# Substitutions in a minibinder against a Zobellia arsenate reductase family protein

The target was an arsenate reductase family protein from Zobellia.

Target sequence: MPELATSEYEIILYYNPSRASAEKTLAYAIGEGLPVRDVDILKNIFTGTQLEELAERLSVTLEGLVNKEHPDFPSQFNDANLSDNDWIKLLRKSPKYIKEPIAIRGHKSIFVETPSDLSRL

Starting binder sequence: SPRERERAYLEALKANLIAQYLSYFRRLAAVESSPDGDPEEARRFKEIMRILQEGVQEVNRRLAAL

Predicted starting complex, target first:
């Protein structure tokens, strides 16, 4: 099985439970009757391999998975020239900096910018 | 009209069910993140959430029938 959870039927929703966007996205899914399985990214720490797969699926760099707008994000890293391994170490140590929510269904993978994005999966 | 009133009632009920679902979702997250969290309480919250989701599905069926 791949390290990263996927399903052709269910939308796998990777979320941070302390963020309002996750609740809005979940509310949309429940209200639309979409089959969703939610995964808490603070409890289910991505491996380095999973982060690489996630970046590839989303067509971003490892740095592109980082939410630099997070209120606690250290400002000294805003323009840092870190390696992929450095970004992986940061995201594994501090998963709250991962851009979320992320939704995956089959081979379609998206950052959820508005809850209705789920209907495109 | 009676149809418009029924639709308004069903939409309000749906919003309330979703709000209750999210309330239990937050409570479940708190229980599961606590080292002293009661697993029976978590199981009960999951069951309530399933019932609420089924309620939303029933309301959707009624809305589609209008």
């Amino acid at each position: 099985m791949p390290e990263l959870a996927t399903s052709e039927y269910e939308i796998i929703l990777y979320y941070n439970p302390s963020r309002a966007s996750a609740e809005k996205t979940l509310a949309y899914a429940i209200g639309e009757g979409l089959p969703v399985r939610d995964v808490d990214i603070l409890k289910n720490i991505f491996t380095g391999t999973q982060l690489e797969e996630l970046a590839e699926r989303l067509s971003v760099t490892l740095e592109g998975l980082v939410n630099k707008e997070h209120p606690d994000f250290p400002s000294q890293f805003n323009d840092a020239n870190l390696s992929d391994n450095d970004w992986i170490k940061l995201l594994r140590k501090s998963p709250k900096y991962i851009k979320e929510p992320i939704a995956i269904r089959g081979h379609k993978s998206i950052f959820v910018e508005t809850p209705s994005d789920l209907s495109r999966l | 009209s009676p149809r418009e009133r029924e639709r308004a009632y069903l939409e309000a009920l749906k919003a309330n069910l979703i709000a209750q679902y999210l309330s239990y979702f937050r409570r479940l997250a708190a229980v599961e993140s606590s080292p002293d969290g009661d697993p029976e309480e978590a199981r009960r919250f999951k069951e309530i959430m399933r019932i609420l989701q089924e309620g939303v599905q029933e309301v959707n069926r009624r809305l589609a029938a209008l």

All structures and binding outcomes described here were computed, not measured.

## L to I at position 22, Q to R at 53, V to R at 56

The candidate carrying I22, R53 and R56 was predicted to bind far more weakly than the starting binder, which remained the template. In the template, L22 on helix 1 rested against target L26, while Q53 and V56 on helix 2 met target I30. The candidate could not be placed reliably, and no single substitution could be blamed.

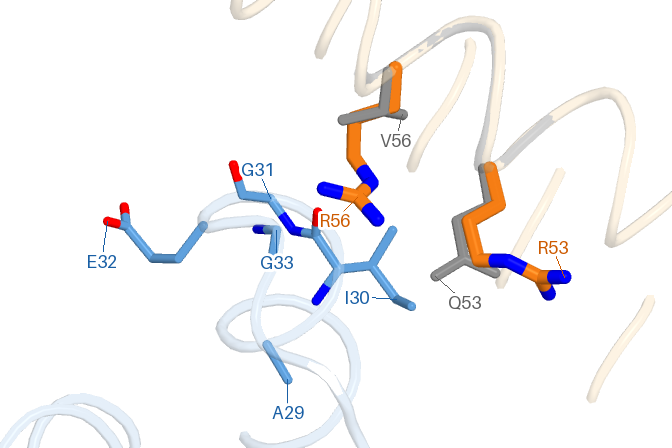
Q to R at position 53 and V to R at 56, overlaid on the template's pose near target I30 and G31, with old side chains gray, new ones orange and target residues blue. Here and below, any dashes link polar atoms that lie close in one sampled model; the text counts only contacts that most of the models share.

## R to K at position 26, V to L at 56, N to Q at 60

With K26, L56 and Q60, predicted binding was greatly reduced. The template's R26 had formed a salt bridge with target E23, V56 had touched target I30, and N60 had hydrogen-bonded to the backbone of target G31. Each substitution kept the chemical class but altered reach, which may explain why no dependable pose emerged.

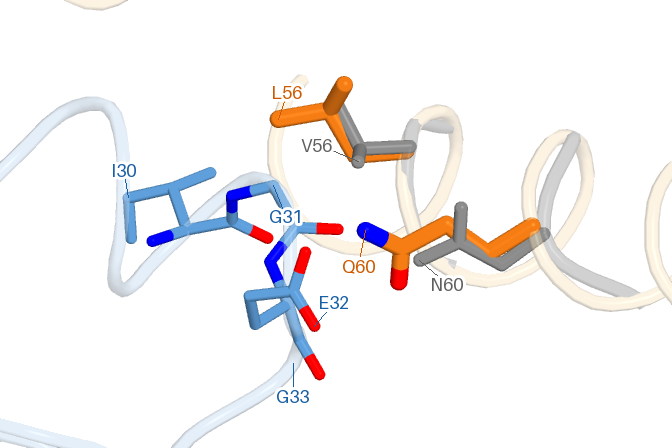
N to Q at position 60 and V to L at 56, overlaid on the template's pose near target I30 and G31.

## K to T at position 14

On its own, T14 was expected to hurt binding. K14 had lain against target G31 and hydrogen-bonded to its backbone. Threonine was probably too short to do the same, although the candidate's placement was too uncertain to show this.

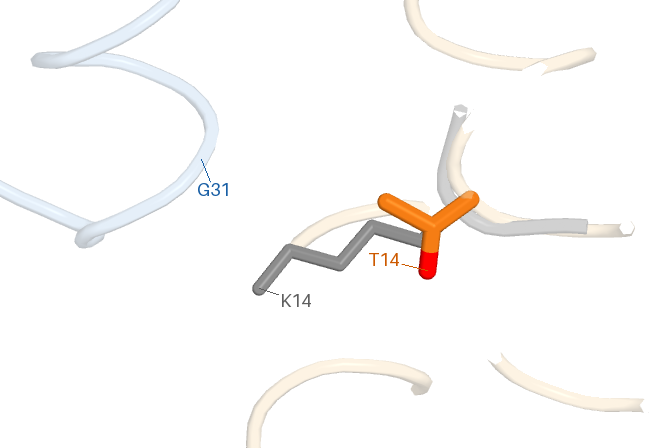
K to T at position 14, overlaid on the template's pose beside target G31.

## Y to L at position 21, A to Y at 29, S to E at 33, V to A at 56

Combining L21, Y29, E33 and A56 gave weaker predicted binding. Y21 had covered target L26 and I30, and V56 had shared the latter, whereas A29 had no stable contact and S33 only grazed target K43. Smaller side chains at 21 and 56 may have uncovered the hydrophobic patch, but there was no trustworthy pose to check.

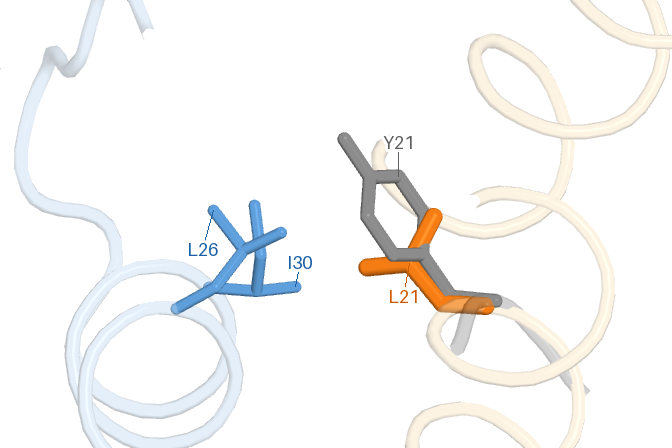
Y to L at position 21, overlaid on the template's pose near target L26 and I30.

## R to K at position 26, A to T at 29, V to I at 56, N to L at 60

The candidate with K26, T29, I56 and L60 was expected to be a much weaker binder. Its binding mode was unresolved. A leucine side chain could not reproduce the hydrogen bond from N60 to target G31, and lysine may have paired less well than R26 with target E23, though neither effect was isolated.

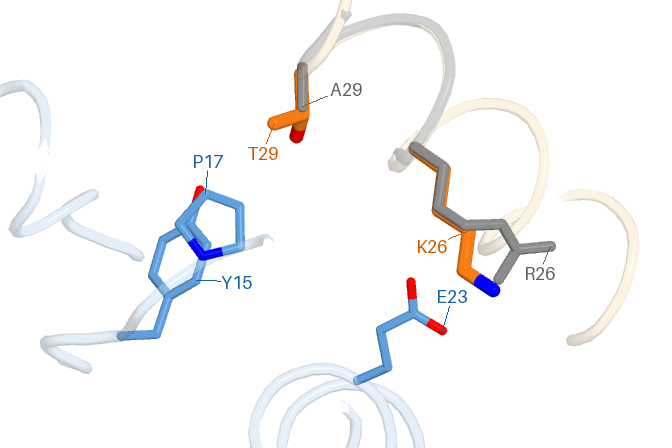
R to K at position 26 and A to T at 29, overlaid on the template's pose near target Y15, P17 and E23.

## Y to L at position 21, F to V at 25, N to Y at 60

Predicted binding was far weaker with L21, V25 and Y60. The rings of Y21 and F25 had together covered target Y15, L26 and I30, and N60 had bonded to the target backbone. Lost aromatic surface or added bulk at 60 could each explain the lack of a convincing pose.

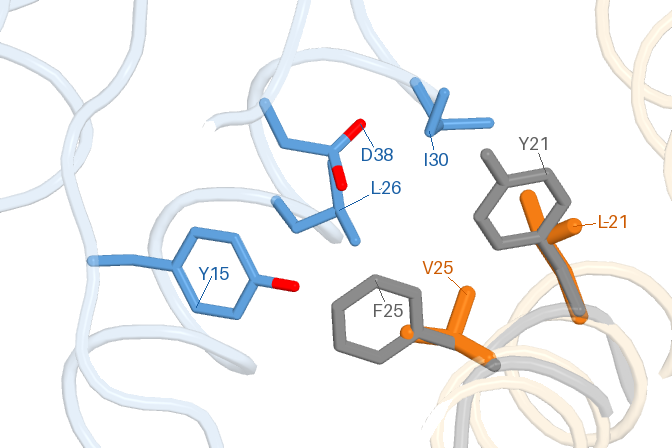
F to V at position 25 and Y to L at 21, overlaid on the template's pose near target Y15, L26 and I30.

## E to N at position 32, S to Y at 33, M to Q at 49

With N32, Y33 and Q49, predicted binding was greatly improved, and this candidate became the template. Where S33 had merely brushed target K43, Y33 lay against target P17, D40 and K43 and hydrogen-bonded to that aspartate. N32, like E32, only skimmed target K43, and position 49 had no lasting contact before or after. Tyrosine, offering these target residues both a ring and a hydroxyl, was the likeliest contributor, but it was not tested alone.

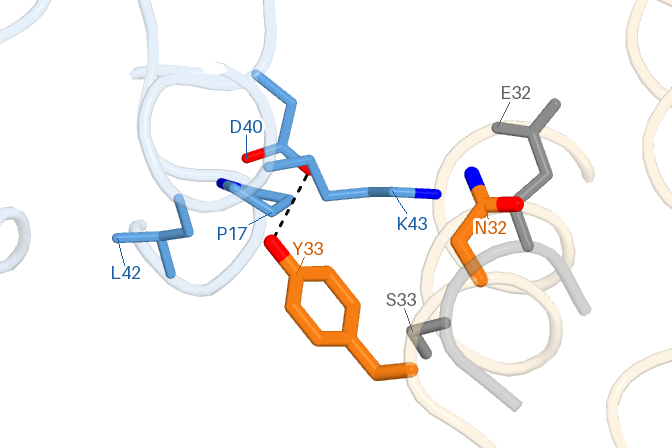
S to Y at position 33 and E to N at 32, with target P17, D40, L42 and K43.

## K to R at position 14, L to E at 22, F to W at 25

Together, R14, E22 and W25 were expected to hurt badly. In the new template, K14 bonded to target G31, L22 touched target E23, and F25 sat among target Y15, E23 and L26. The candidate found no reliable placement, perhaps because glutamate repelled target E23 or tryptophan crowded its site.

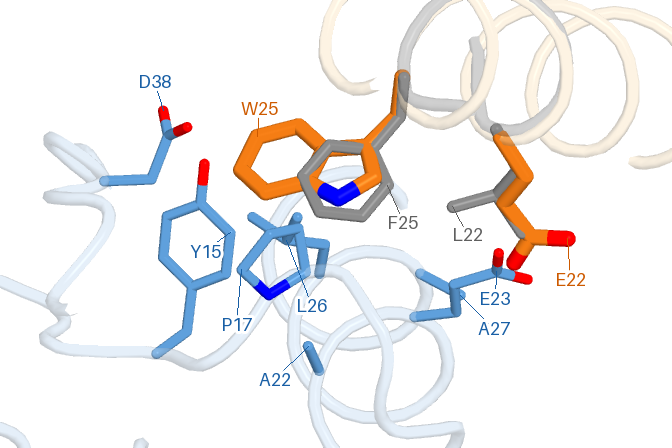
F to W at position 25 and L to E at 22, overlaid on the template's pose near target Y15, E23 and L26.

## L to R at position 28

The R28 candidate was predicted to bind more tightly and became the template. L28 had made no consistent contact, whereas arginine formed a salt bridge with target D38. As this was the only substitution, the gain plausibly came from a long, positive side chain reaching that carboxylate.

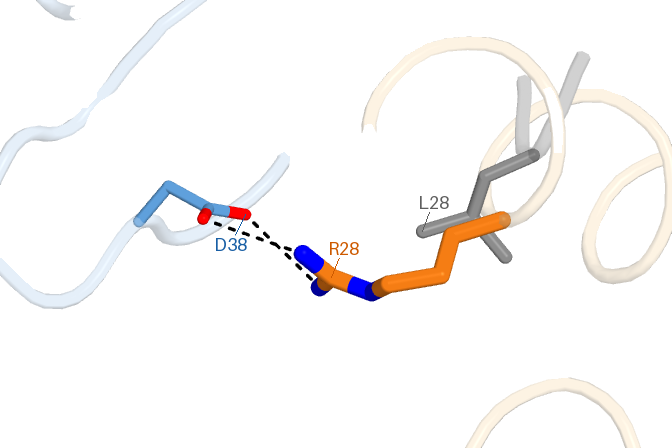
L to R at position 28, with target D38.

## R to Q at position 50, L to P at 52, Q to R at 53, Q to N at 57

Predicted binding was stronger with Q50, P52, R53 and N57, and all four were carried forward. Q53 had contacted target I30 and hydrogen-bonded to the backbone of target L34. R53 kept both interactions and added a bond to the backbone of target V36, while V56 gained contact with target G31.

Arginine can donate hydrogen bonds to several carbonyls at once, which suggested an explanation without proving it. Positions 50 and 52 had no persistent contact, and 57 still only grazed target G33. Proline usually strains a helix, so P52 may simply have been tolerated.

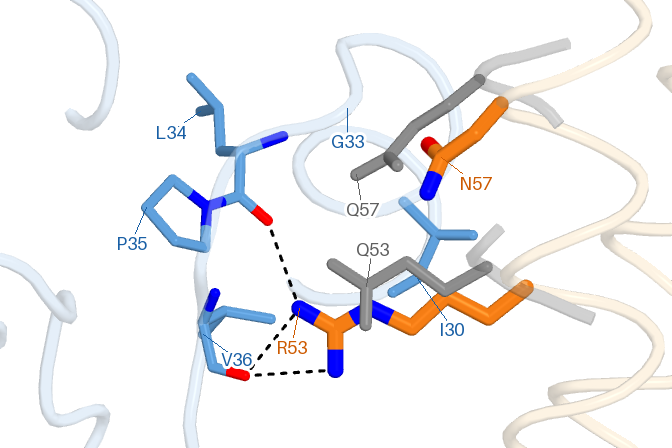
Q to R at position 53 and Q to N at 57, with target I30, G33, L34 and V36.

## N to Q at position 57

Restoring Q57 left predicted binding essentially unchanged, and the template kept N57. Its faint contact with target G33 disappeared with glutamine, so that contact apparently mattered little.

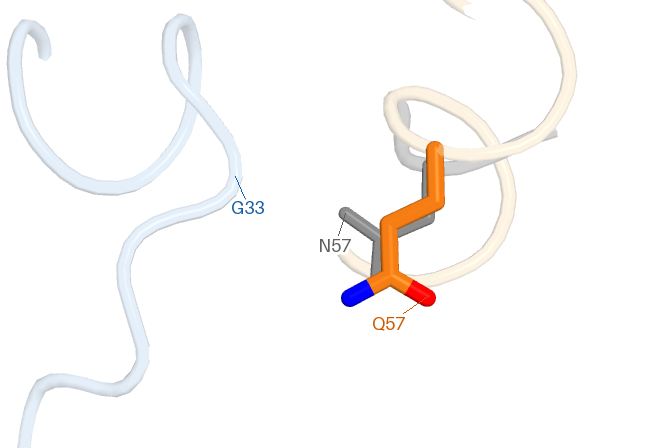
N to Q at position 57, with target G33.

## F to Y at position 25, R to K at 28, N to R at 57

A much weaker binder was expected from Y25, K28 and R57. Y25 retained the contacts of F25 with target Y15, E23 and L26, and R57 lightly touched target G33 and L34. K28 kept the salt bridge to target D38 but lacked the hydrogen bond that R28 made to target Y15 in the template. That loss, or a poorly accommodated hydroxyl at 25, may have contributed, but the contacts did not fully explain so large a drop.

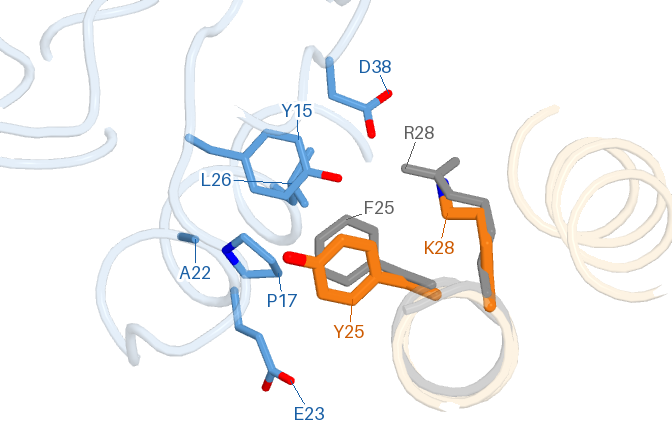
F to Y at position 25 and R to K at 28, with target Y15, E23, L26 and D38.

## Y to L at position 21, L to F at 22, F to Y at 25

The candidate bearing L21, F22 and Y25 was predicted to bind much more weakly. The replaced residues had fitted against target Y15, E23, L26 and I30, and the new pose was uncertain. The patch stayed largely hydrophobic, suggesting that its exact shape mattered or that the hydroxyl at 25 was unwelcome.

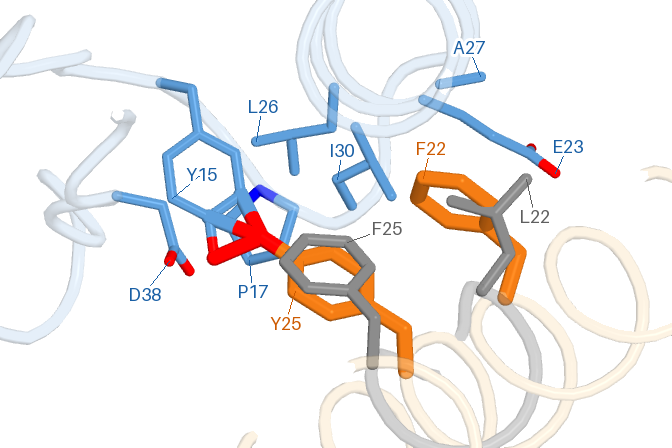
F to Y at position 25 and L to F at 22, with target Y15, E23, L26 and A27.

## I to Y at position 18

Introducing Y18 sharply reduced predicted binding. I18 had nestled against target A27 and G31, small residues that allow a helix to approach closely. Tyrosine was probably too large for that space, and no well-defined complex was obtained.

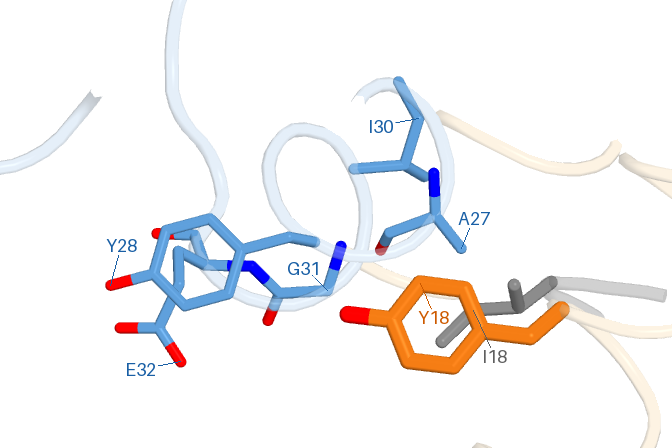
I to Y at position 18, overlaid on the template's pose near target A27 and G31.

## K to Q at position 14, Y to R at 21, R to H at 26, V to N at 56

The set of Q14, R21, H26 and N56 was expected to hurt severely. It put charged or polar groups where Y21 and V56 had covered target I30, and replaced the binder's partners for target G31 and E23 at 14 and 26. The candidate had no credible pose, and these possible costs could not be separated.

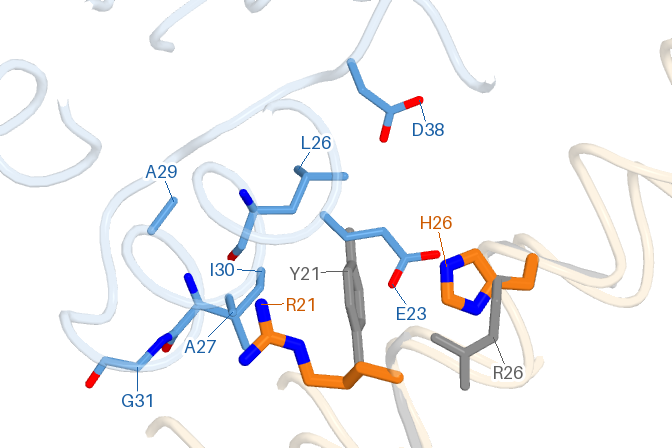
Y to R at position 21 and R to H at 26, overlaid on the template's pose near target E23, L26 and I30.

## L to R at position 22

With R22 alone, predicted binding was far weaker. Arginine kept leucine's contact with target E23, added a salt bridge to it and reached target A27. F25 also gained contact with target P17, and N32 with target K43. However, I18 lost target A27, and R53 lost its hydrogen bond to the backbone of target L34. The longer side chain may have shifted the binder, at a cost the new salt bridge did not repay.

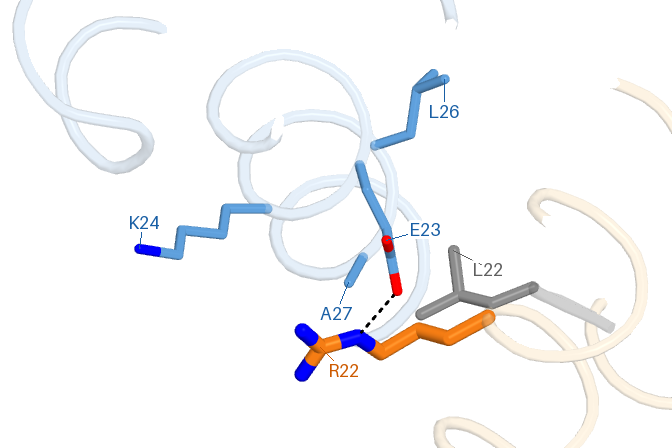
L to R at position 22, with target E23, K24, L26 and A27.

## L to Q at position 22, Y to F at 33, N to Q at 57

The candidate with Q22, F33 and Q57 was expected to be a far weaker binder. It could not be positioned with confidence. Phenylalanine lacked the hydroxyl for bonding to target D40, and glutamine replaced the nonpolar L22 beside target E23. Since Q57 alone had been neutral, one or both of the other substitutions were probably responsible.

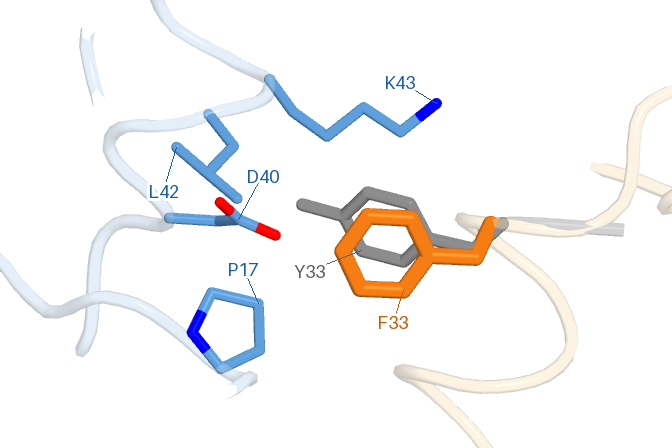
Y to F at position 33, overlaid on the template's pose near target P17, D40, L42 and K43.

## The substitutions carried forward

The best design was the last template, predicted to bind far more tightly than the starting binder through a confidently modelled interface. It carried R28, N32, Y33, Q49, Q50, P52, R53 and N57.

Final binder sequence: SPRERERAYLEALKANLIAQYLSYFRRRAAVNYSPDGDPEEARRFKEIQQIPREGVNEVNRRLAAL

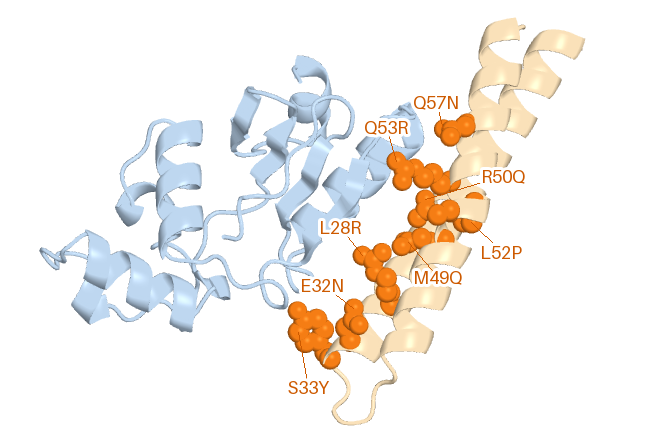
The whole final complex, with the target pale blue, the binder pale orange and side chains that differ from the start as orange spheres.

## What the predictions favored

The predictions favored a closely fitted hydrophobic center: I18 against target A27 and G31, Y21 and V56 over target I30, L22 against target E23, and F25 among target Y15, E23 and L26.

Around it, they favored arginines at 26 and 28 for target E23 and D38, and hydrogen bonds to the target backbone, from K14 and N60 to target G31 and from R53 to target L34 and V36. At 33 they favored tyrosine, which met target P17, L42 and K43 and bonded to target D40, while the backbone of N32 bonded to target K43.

Single substitutions argued against threonine at 14, tyrosine at 18 and arginine at 22. Every candidate that altered 21, 25, 26, 56 or 60 also had weaker predicted binding, though always alongside other changes. The predicted gains came from leaving the center intact and extending contacts at its edges.